Interviewer: The target is ribosomal RNA small subunit methyltransferase E from Mycobacteriales: MSRPVYVQEFPTPPTVGKVIELTGDEGRHAVSVKRTSVGEQIELVDGHGTRAVITVTGVSGKDRLVGVVDCVASEPAPRPTVTVVQALPKAARSELTVDLLTQAGADVIVPWQAGRSVANWGKKQDKGLAKWRAAARAAAKQSRRSRIPEITPVADQAAVVALIQAAPLALMLHEDATGKITDQPVAQVDSVVLIIGPEGGISPAELDAFTAAGAHPVRLGPEVLRTASAGMVALAALGAVTDRW

The starting minibinder is: GMEAAIARFAALLGELLALYLKKMERKAREEAGSGEPEAVRAARQRRRLERFLAIVALVYEAFVQEQKEAQ

The predicted pose of the binder on its target:
């Protein structure tokens, strides 16, 4: 049975034998929701690659847990890192999309206000970003990742062009592409930008702008995926042909 | 229908599995020359396979659920 994972900033680096407290929302989840007992082991991750296994030595109130560090791991960022530029999906699929990208190992998620996105966050960008950050945090905990992907501010087309131009390799999922994502030189670079359109597709103007900036249109196997799963499948394909996994 | 969509998606996952097994074979060959004990190399290969299979299961389940909701 896998140990539960909780997110904990470490004010000083954890070391074996150090006493650590878990409080706040994470402490309440561990104490009141999961009903963690003295003697159980749990895992703490800082979201930045540090993982500590602790043995619980005390539980108090509704939200305070104390334990002693049994072991610590520093888990390196995967190589290549992958920045996923994700067109805003329909609202019903929005948080599911972030959940799947996170579980598949995205390092950075860039919400992109695409021309054909039905969703438009407009003045509600802060609410949308907060929901995506919460979804990424929850998905990282559920999938036991020590790294929580960064959710950037919402990008417009110009910001996506800038990301493409700065990247050693930028790929764009497109149903009419002739090249497969698995045939790209993804193992030869330190980072990849992966662009995923909305359900209605990347517009012709966006396609022209992104290809002029240097993005390579690619397809994912014989099927075109315009669903919440597209980014997750693309990340799995990258994992299959790199050392990310 | 749903069965056809699931079958096409399973075929895609089968292609990814084949690529992943090819990668594992290449890594095994490369790591055989490393000087590491065989038990260490075997454990690393097992963890690679376990990680891949866990992701495949997640992707498959998410896709099937999405197809059911689309019905």
């Amino acid at each position: 049975m896998s140990r539960p994972v909780y997110v904990q900033e470490f004010p000083t680096p954890p070391t074996v034998g150090k006493v650590i407290e878990l409080t706040g929302d994470e402490g309440r989840h561990a104490v009141s929701v999961k009903r963690t007992s003295v003697g159980e082991q749990i895992e703490l991750v800082d979201g930045h690659g540090t993982r500590a296994v602790i043995t619980v030595t005390g539980v108090s109130g509704k939200d305070r847990l104390v334990g002693v560090v049994d072991c610590v791991a520093s888990e390196p960022a995967p190589r290549p890192t992958v920045t996923v530029v994700q067109a805003l999906p329909k609202a019903a699929r929005s948080e599911l999309t972030v959940d799947l990208l996170t579980q598949a190992g995205a390092d950075v998620i860039v919400p992109w206000q695409a021309g054909r996105s039905v969703a438009n966050w407009g003045k509600k960008q802060d609410k949308g970003l907060a929901k995506w950050r919460a979804a990424a945090r929850a998905a990282a905990k559920q999938s036991r990742r020590s790294r929580i992907p960064e959710i950037t501010p919402v990008a417009d087309q110009a910001a996506v062009v800038a990301l493409i131009q700065a990247a050693p390799l930028a790929l764009m999922l497109h149903e009419d592409a002739t090249g497969k994502i698995t045939d790209q030189p993804v193992a030869q670079v330190d980072s990849v930008v992966l662009i995923i359109g909305p359900e209605g597709g990347i517009s012709p103007a966006e396609l022209d702008a992104f290809t002029a900036a240097g993005a390579h249109p690619v397809r994912l196997g014989p099927e075109v995926l315009r669903t919440a799963s597209a980014g997750m499948v693309a990340l799995a394909a990258l994992g299959a042909v790199t050392d990310r996994w | 229908g749903m069965e056809a969509a699931i079958a096409r998606f399973a075929a895609l996952l089968g292609e990814l599995l084949a690529l992943y097994l090819k990668k594992m074979e290449r890594k095994a060959r490369e790591e055989a020359g490393s000087g590491e004990p065989e038990a260490v190399r075997a454990a690393r290969q097992r963890r690679r396979l376990e990680r891949f299979l866990a992701i495949v299961a997640l992707v498959y389940e998410a896709f099937v659920q999405e197809q059911k909701e689309a019905q």

Designer: All structures and outcomes here are computed predictions, plausible but not verified by measurement.

Interviewer: In the first round, what happens to binding with methionine in place of Leu19, which rests against target Thr182 from the binder's first helix?

Designer: Predicted binding stays level. Methionine keeps that contact and reaches target Ala237, so either hydrophobic side chain seems to serve. The starting design remains our template, the best so far.

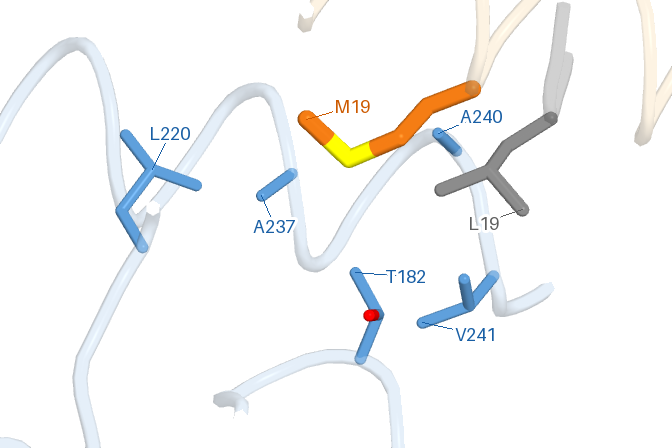
Methionine (orange) in place of binder Leu19 (gray), with target residues including Thr182 and Ala237 in blue. Only one of the repeated predictions is pictured each time, with dashes for its possible hydrogen bonds; the text follows the consensus of the predictions, so the two can differ.

Interviewer: On the second helix, binder Ala62 touches target Leu100. Does valine in its place undermine the template?

Designer: No, it is predicted to build on it, and valine is carried forward. It still meets Leu100, and its branched side chain probably fills that hydrophobic space better. Elsewhere, binder Arg8 and Arg26 gain salt bridges to target Glu223 and Asp243, respectively.

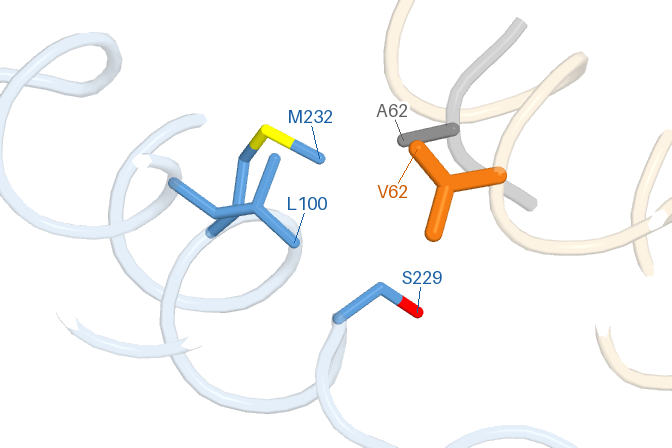
Valine in place of binder Ala62, with target Leu100, Ser229 and Met232.

Interviewer: Imagine tyrosine in place of binder Arg8, the partner of target Glu223. How would affinity compare?

Designer: Modelled affinity is lower, so arginine stays. Tyrosine lies against target Pro222 and Glu223 and hydrogen-bonds to the latter's backbone, which may not repay the lost charge pairing. Binder Phe9 also loses hydrophobic contacts.

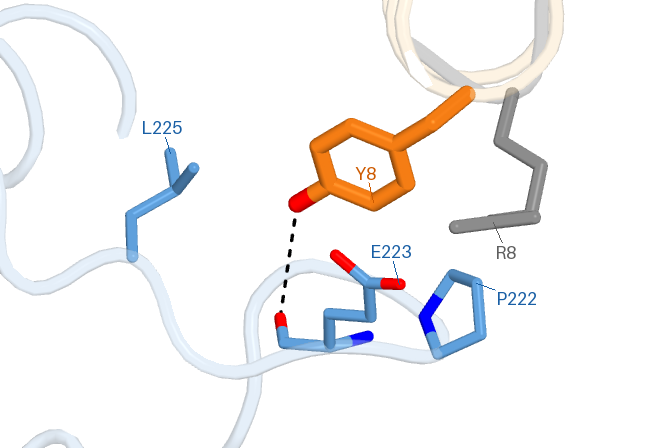
Tyrosine in place of binder Arg8, with target Pro222, Glu223 and Leu225.

Interviewer: Binder Glu66 forms a salt bridge with target Arg93 and hydrogen-bonds to Thr227 and the Ala228 backbone. How does histidine in its place change binding?

Designer: It severely erodes predicted binding, and we keep glutamate. No reliable bound arrangement emerges, so I can only suspect that this polar site needs the negative charge.

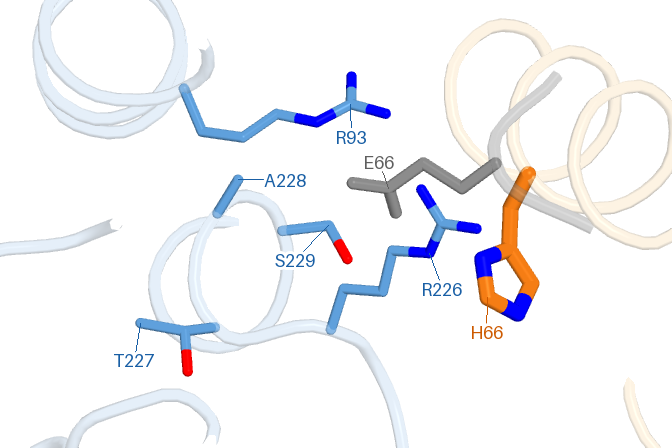
Histidine in place of binder Glu66, with target Arg93, Thr227 and Ala228.

Interviewer: Back at the salt bridge to target Glu223, what happens with histidine in place of binder Arg8?

Designer: Binding is expected to hold steady, leaving the template unchanged. Histidine hydrogen-bonds to the Glu223 side chain. Since tyrosine bonds to the backbone and fares worse, engaging the acidic group may be what counts.

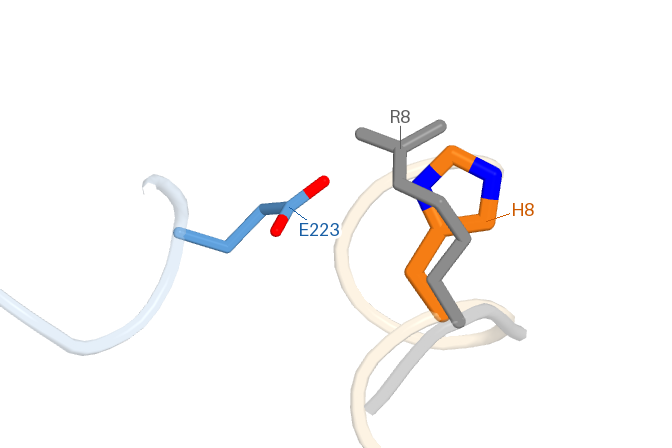
Histidine in place of binder Arg8, with target Glu223.

Interviewer: Does methionine in place of binder Glu66 undermine what the template does around target Arg93, Thr227 and Ala228?

Designer: Yes, computed binding weakens, so glutamate remains. Methionine touches target Glu223 instead, giving up the salt bridge and hydrogen bonds. As with histidine here, the missing carboxylate is a likely cause.

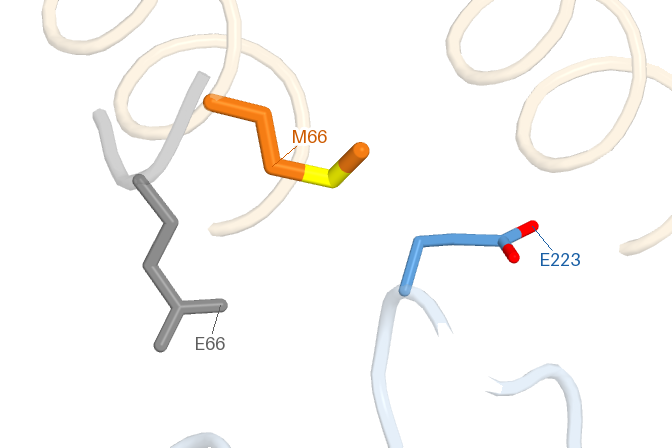
Methionine in place of binder Glu66, with target Glu223 and the old binder overlaid on the new pose.

Interviewer: Binder Phe52, on the second helix, leans on target Trp245. How would affinity compare with tyrosine in its place?

Designer: Predicted affinity is comparable, and phenylalanine stays. Tyrosine preserves the Trp245 contact and adds a hydrogen bond to its backbone, perhaps gaining little because those polar groups must shed water first.

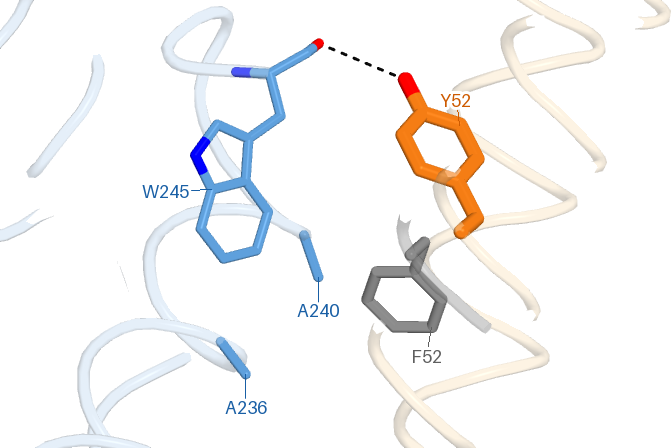
Tyrosine in place of binder Phe52, with target Ala236, Ala240 and Trp245.

Interviewer: On the first helix, binder Leu12 only grazes target Val233. How does tyrosine in its place change binding?

Designer: It greatly boosts predicted binding and joins the template alongside Val62. Tyrosine settles against the target loop of Leu220, Gly221 and Pro222. Flat rings pack well on glycine and proline, so it probably covers surface that leucine leaves unused.

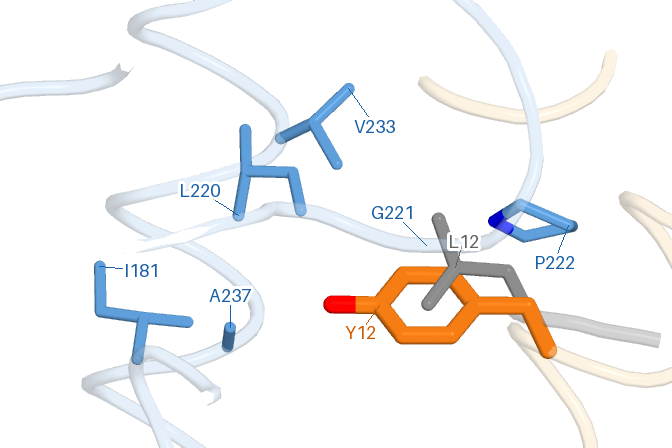
Tyrosine in place of binder Leu12, with target Leu220, Gly221, Pro222 and Val233.

Interviewer: What happens with proline in place of binder Phe9, which contacts target Glu223 and Val233?

Designer: Modelled binding deteriorates sharply, and the mutation is dropped. Proline makes no lasting target contact, and binder Tyr12 loses target Pro222. Besides removing the aromatic ring, proline lacks a backbone amide hydrogen and may distort the first helix.

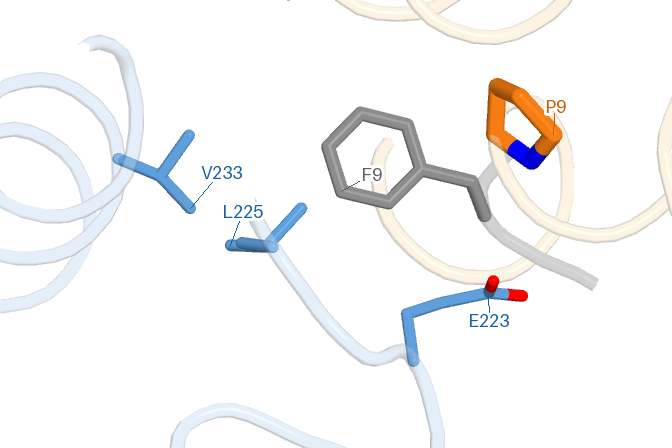
Proline in place of binder Phe9, with target Glu223, Leu225 and Val233.

Interviewer: Does arginine in place of binder Tyr12, which covers target Leu220 through Pro222, undermine the template?

Designer: Yes, heavily, by prediction, so tyrosine is retained. Arginine leaves that surface to pair with target Glu223, while binder Arg8 loses its own bridge there. The binder apparently sacrifices ring packing merely to change Glu223's partner.

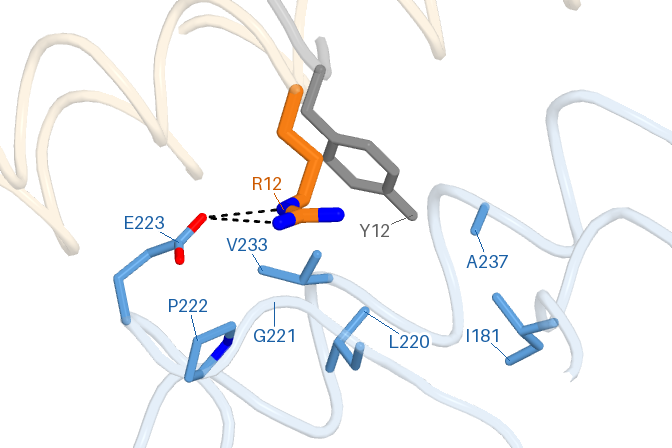
Arginine in place of binder Tyr12, with target Leu220, Gly221, Pro222 and Glu223.

Interviewer: In this template, binder Arg26 just brushes target Asp243. How would affinity compare with methionine in its place?

Designer: Computed affinity is roughly unchanged, and the template stands. Methionine finds no stable partner, suggesting that this position contributes little.

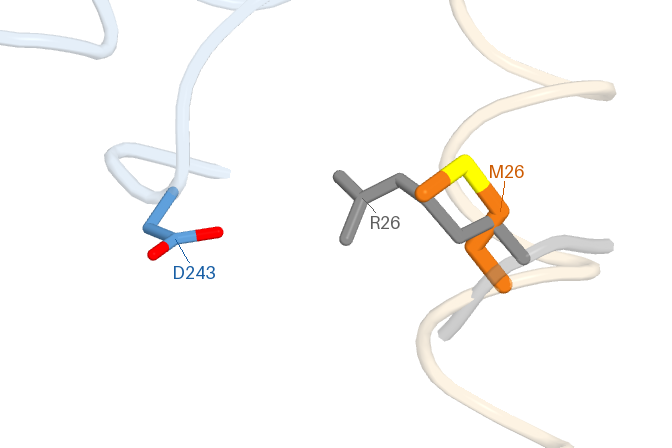
Methionine in place of binder Arg26, with target Asp243.

Interviewer: This round puts asparagine in place of binder Ala5, which hardly reaches target Glu223. How does binding change?

Designer: Predicted binding erodes, so we keep alanine. Asparagine presses against Glu223, while binder Arg8 stops packing there and binder Glu69 loses its salt bridge to target Arg226. Crowding is possible, though the contacts don't settle the cause.

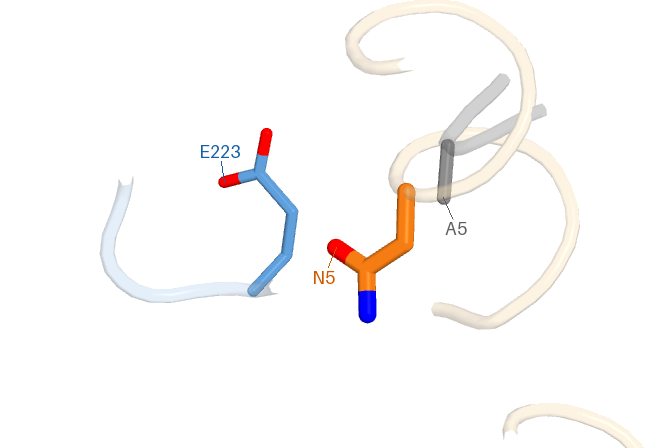
Asparagine in place of binder Ala5, with target Glu223.

Interviewer: Binder Ile55, on the second helix, sits against target Ala236 and Trp245. What happens with leucine in its place?

Designer: Binding is expected to improve, and the template takes on leucine. It holds those contacts and also reaches target Ala104. Branching farther from the backbone probably suits this hydrophobic space, and leucine generally favors helices more.

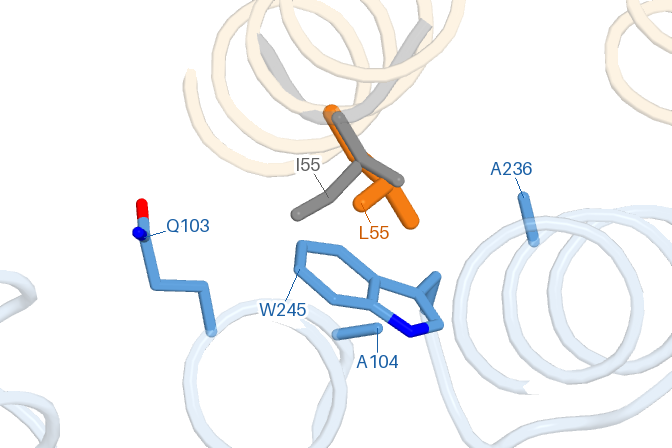
Leucine in place of binder Ile55, with target Ala104, Ala236 and Trp245.

Interviewer: Does leucine in place of binder Tyr12, now lying on target Gly221 and Pro222, undermine this template?

Designer: Yes, modelled binding falls steeply, so tyrosine stays. Leucine, the starting residue, only skims target Leu220, Val224 and Val233. Together with the arginine result, this suggests the loop rewards a broad ring.

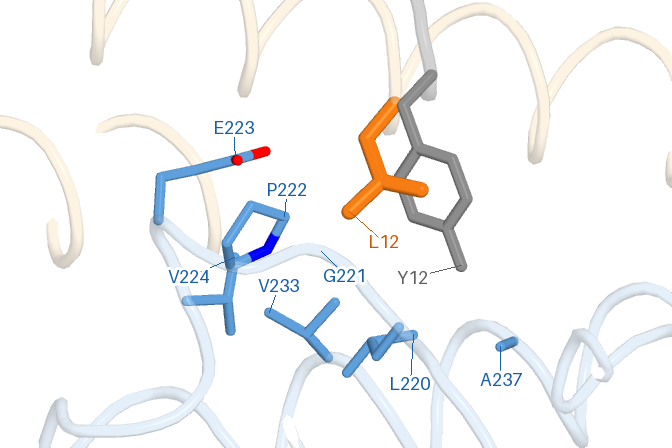
Leucine in place of binder Tyr12, with target Leu220, Gly221, Pro222, Val224 and Val233.

Interviewer: Imagine leucine in place of binder Phe52, which here touches target Gly239, Ala240 and Trp245. How would affinity compare?

Designer: Predicted affinity is much lower, and the mutation is set aside. Leucine retains only Trp245. Because tyrosine is tolerated in an earlier template, this position probably needs the size and flatness of an aromatic ring.

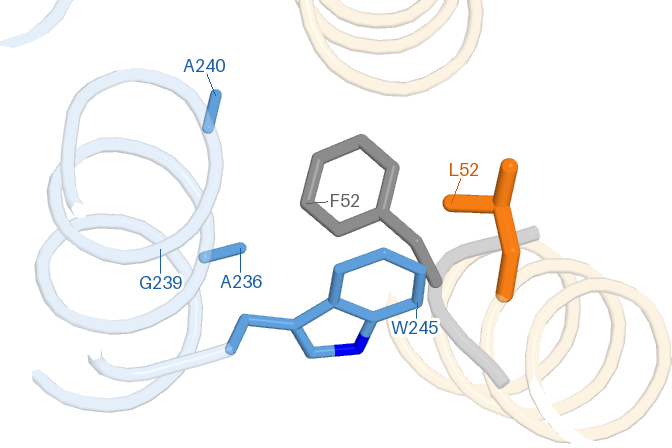
Leucine in place of binder Phe52, with target Gly239, Ala240 and Trp245.

Interviewer: How does isoleucine in place of Val59, which meets target Met232 from the binder's second helix, change binding?

Designer: It leaves computed binding about as it is, so valine remains. Isoleucine extends the contact to target Val233, suggesting room for extra bulk but little need for it.

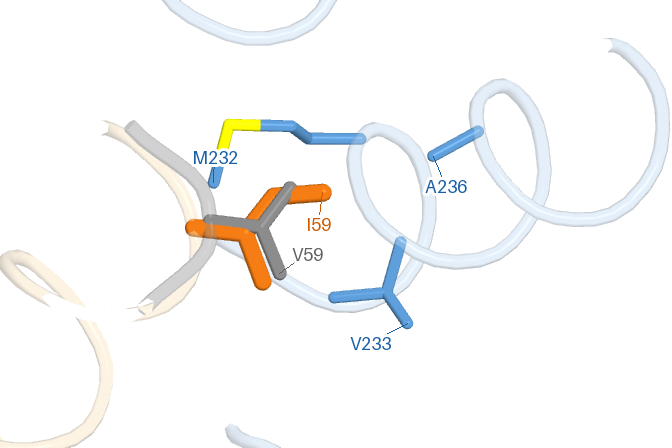
Isoleucine in place of binder Val59, with target Met232, Val233 and Ala236.

Interviewer: Which design ranks best overall?

Designer: The one with tyrosine in place of Leu12, leucine in place of Ile55 and valine in place of Ala62. It is predicted to bind far better than the start, with a confidently modelled interface.

Its sequence is: GMEAAIARFAAYLGELLALYLKKMERKAREEAGSGEPEAVRAARQRRRLERFLALVALVYEVFVQEQKEAQ

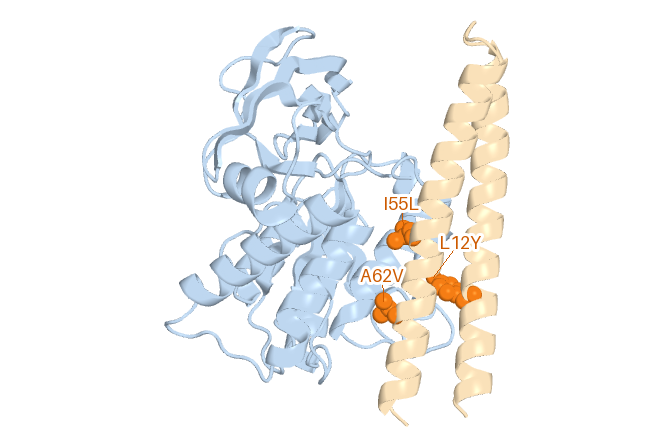
The whole final complex, with the target pale blue, the binder pale orange and side chains that differ from the start as orange spheres.

Interviewer: What does this target want from a binder?

Designer: The predictions favor hydrophobic packing on its helices and aromatic rings against its loops. On the binder, that means tyrosine at 12 for target Gly221 and Pro222, phenylalanine or tyrosine at 52 for target Trp245, and Phe9 kept against target Val233. Leucine at 55 suits target Ala104 and Ala236, and valine at 62 suits target Leu100 and Met232.

They also favor glutamate at binder position 66, which ends up beside target Arg226 and Ser229, and arginine or histidine at 8 for target Glu223. Binder Lys23 bonds to the target backbone, and Lys27 and Glu69 form salt bridges, though no round tests them. Positions 19, 26 and 59 tolerate the mutations tried.

The changes the predictions disfavor in the binder are losing the ring at 12 or 52, removing the carboxylate at 66, and introducing proline at 9, tyrosine at 8 or asparagine at 5.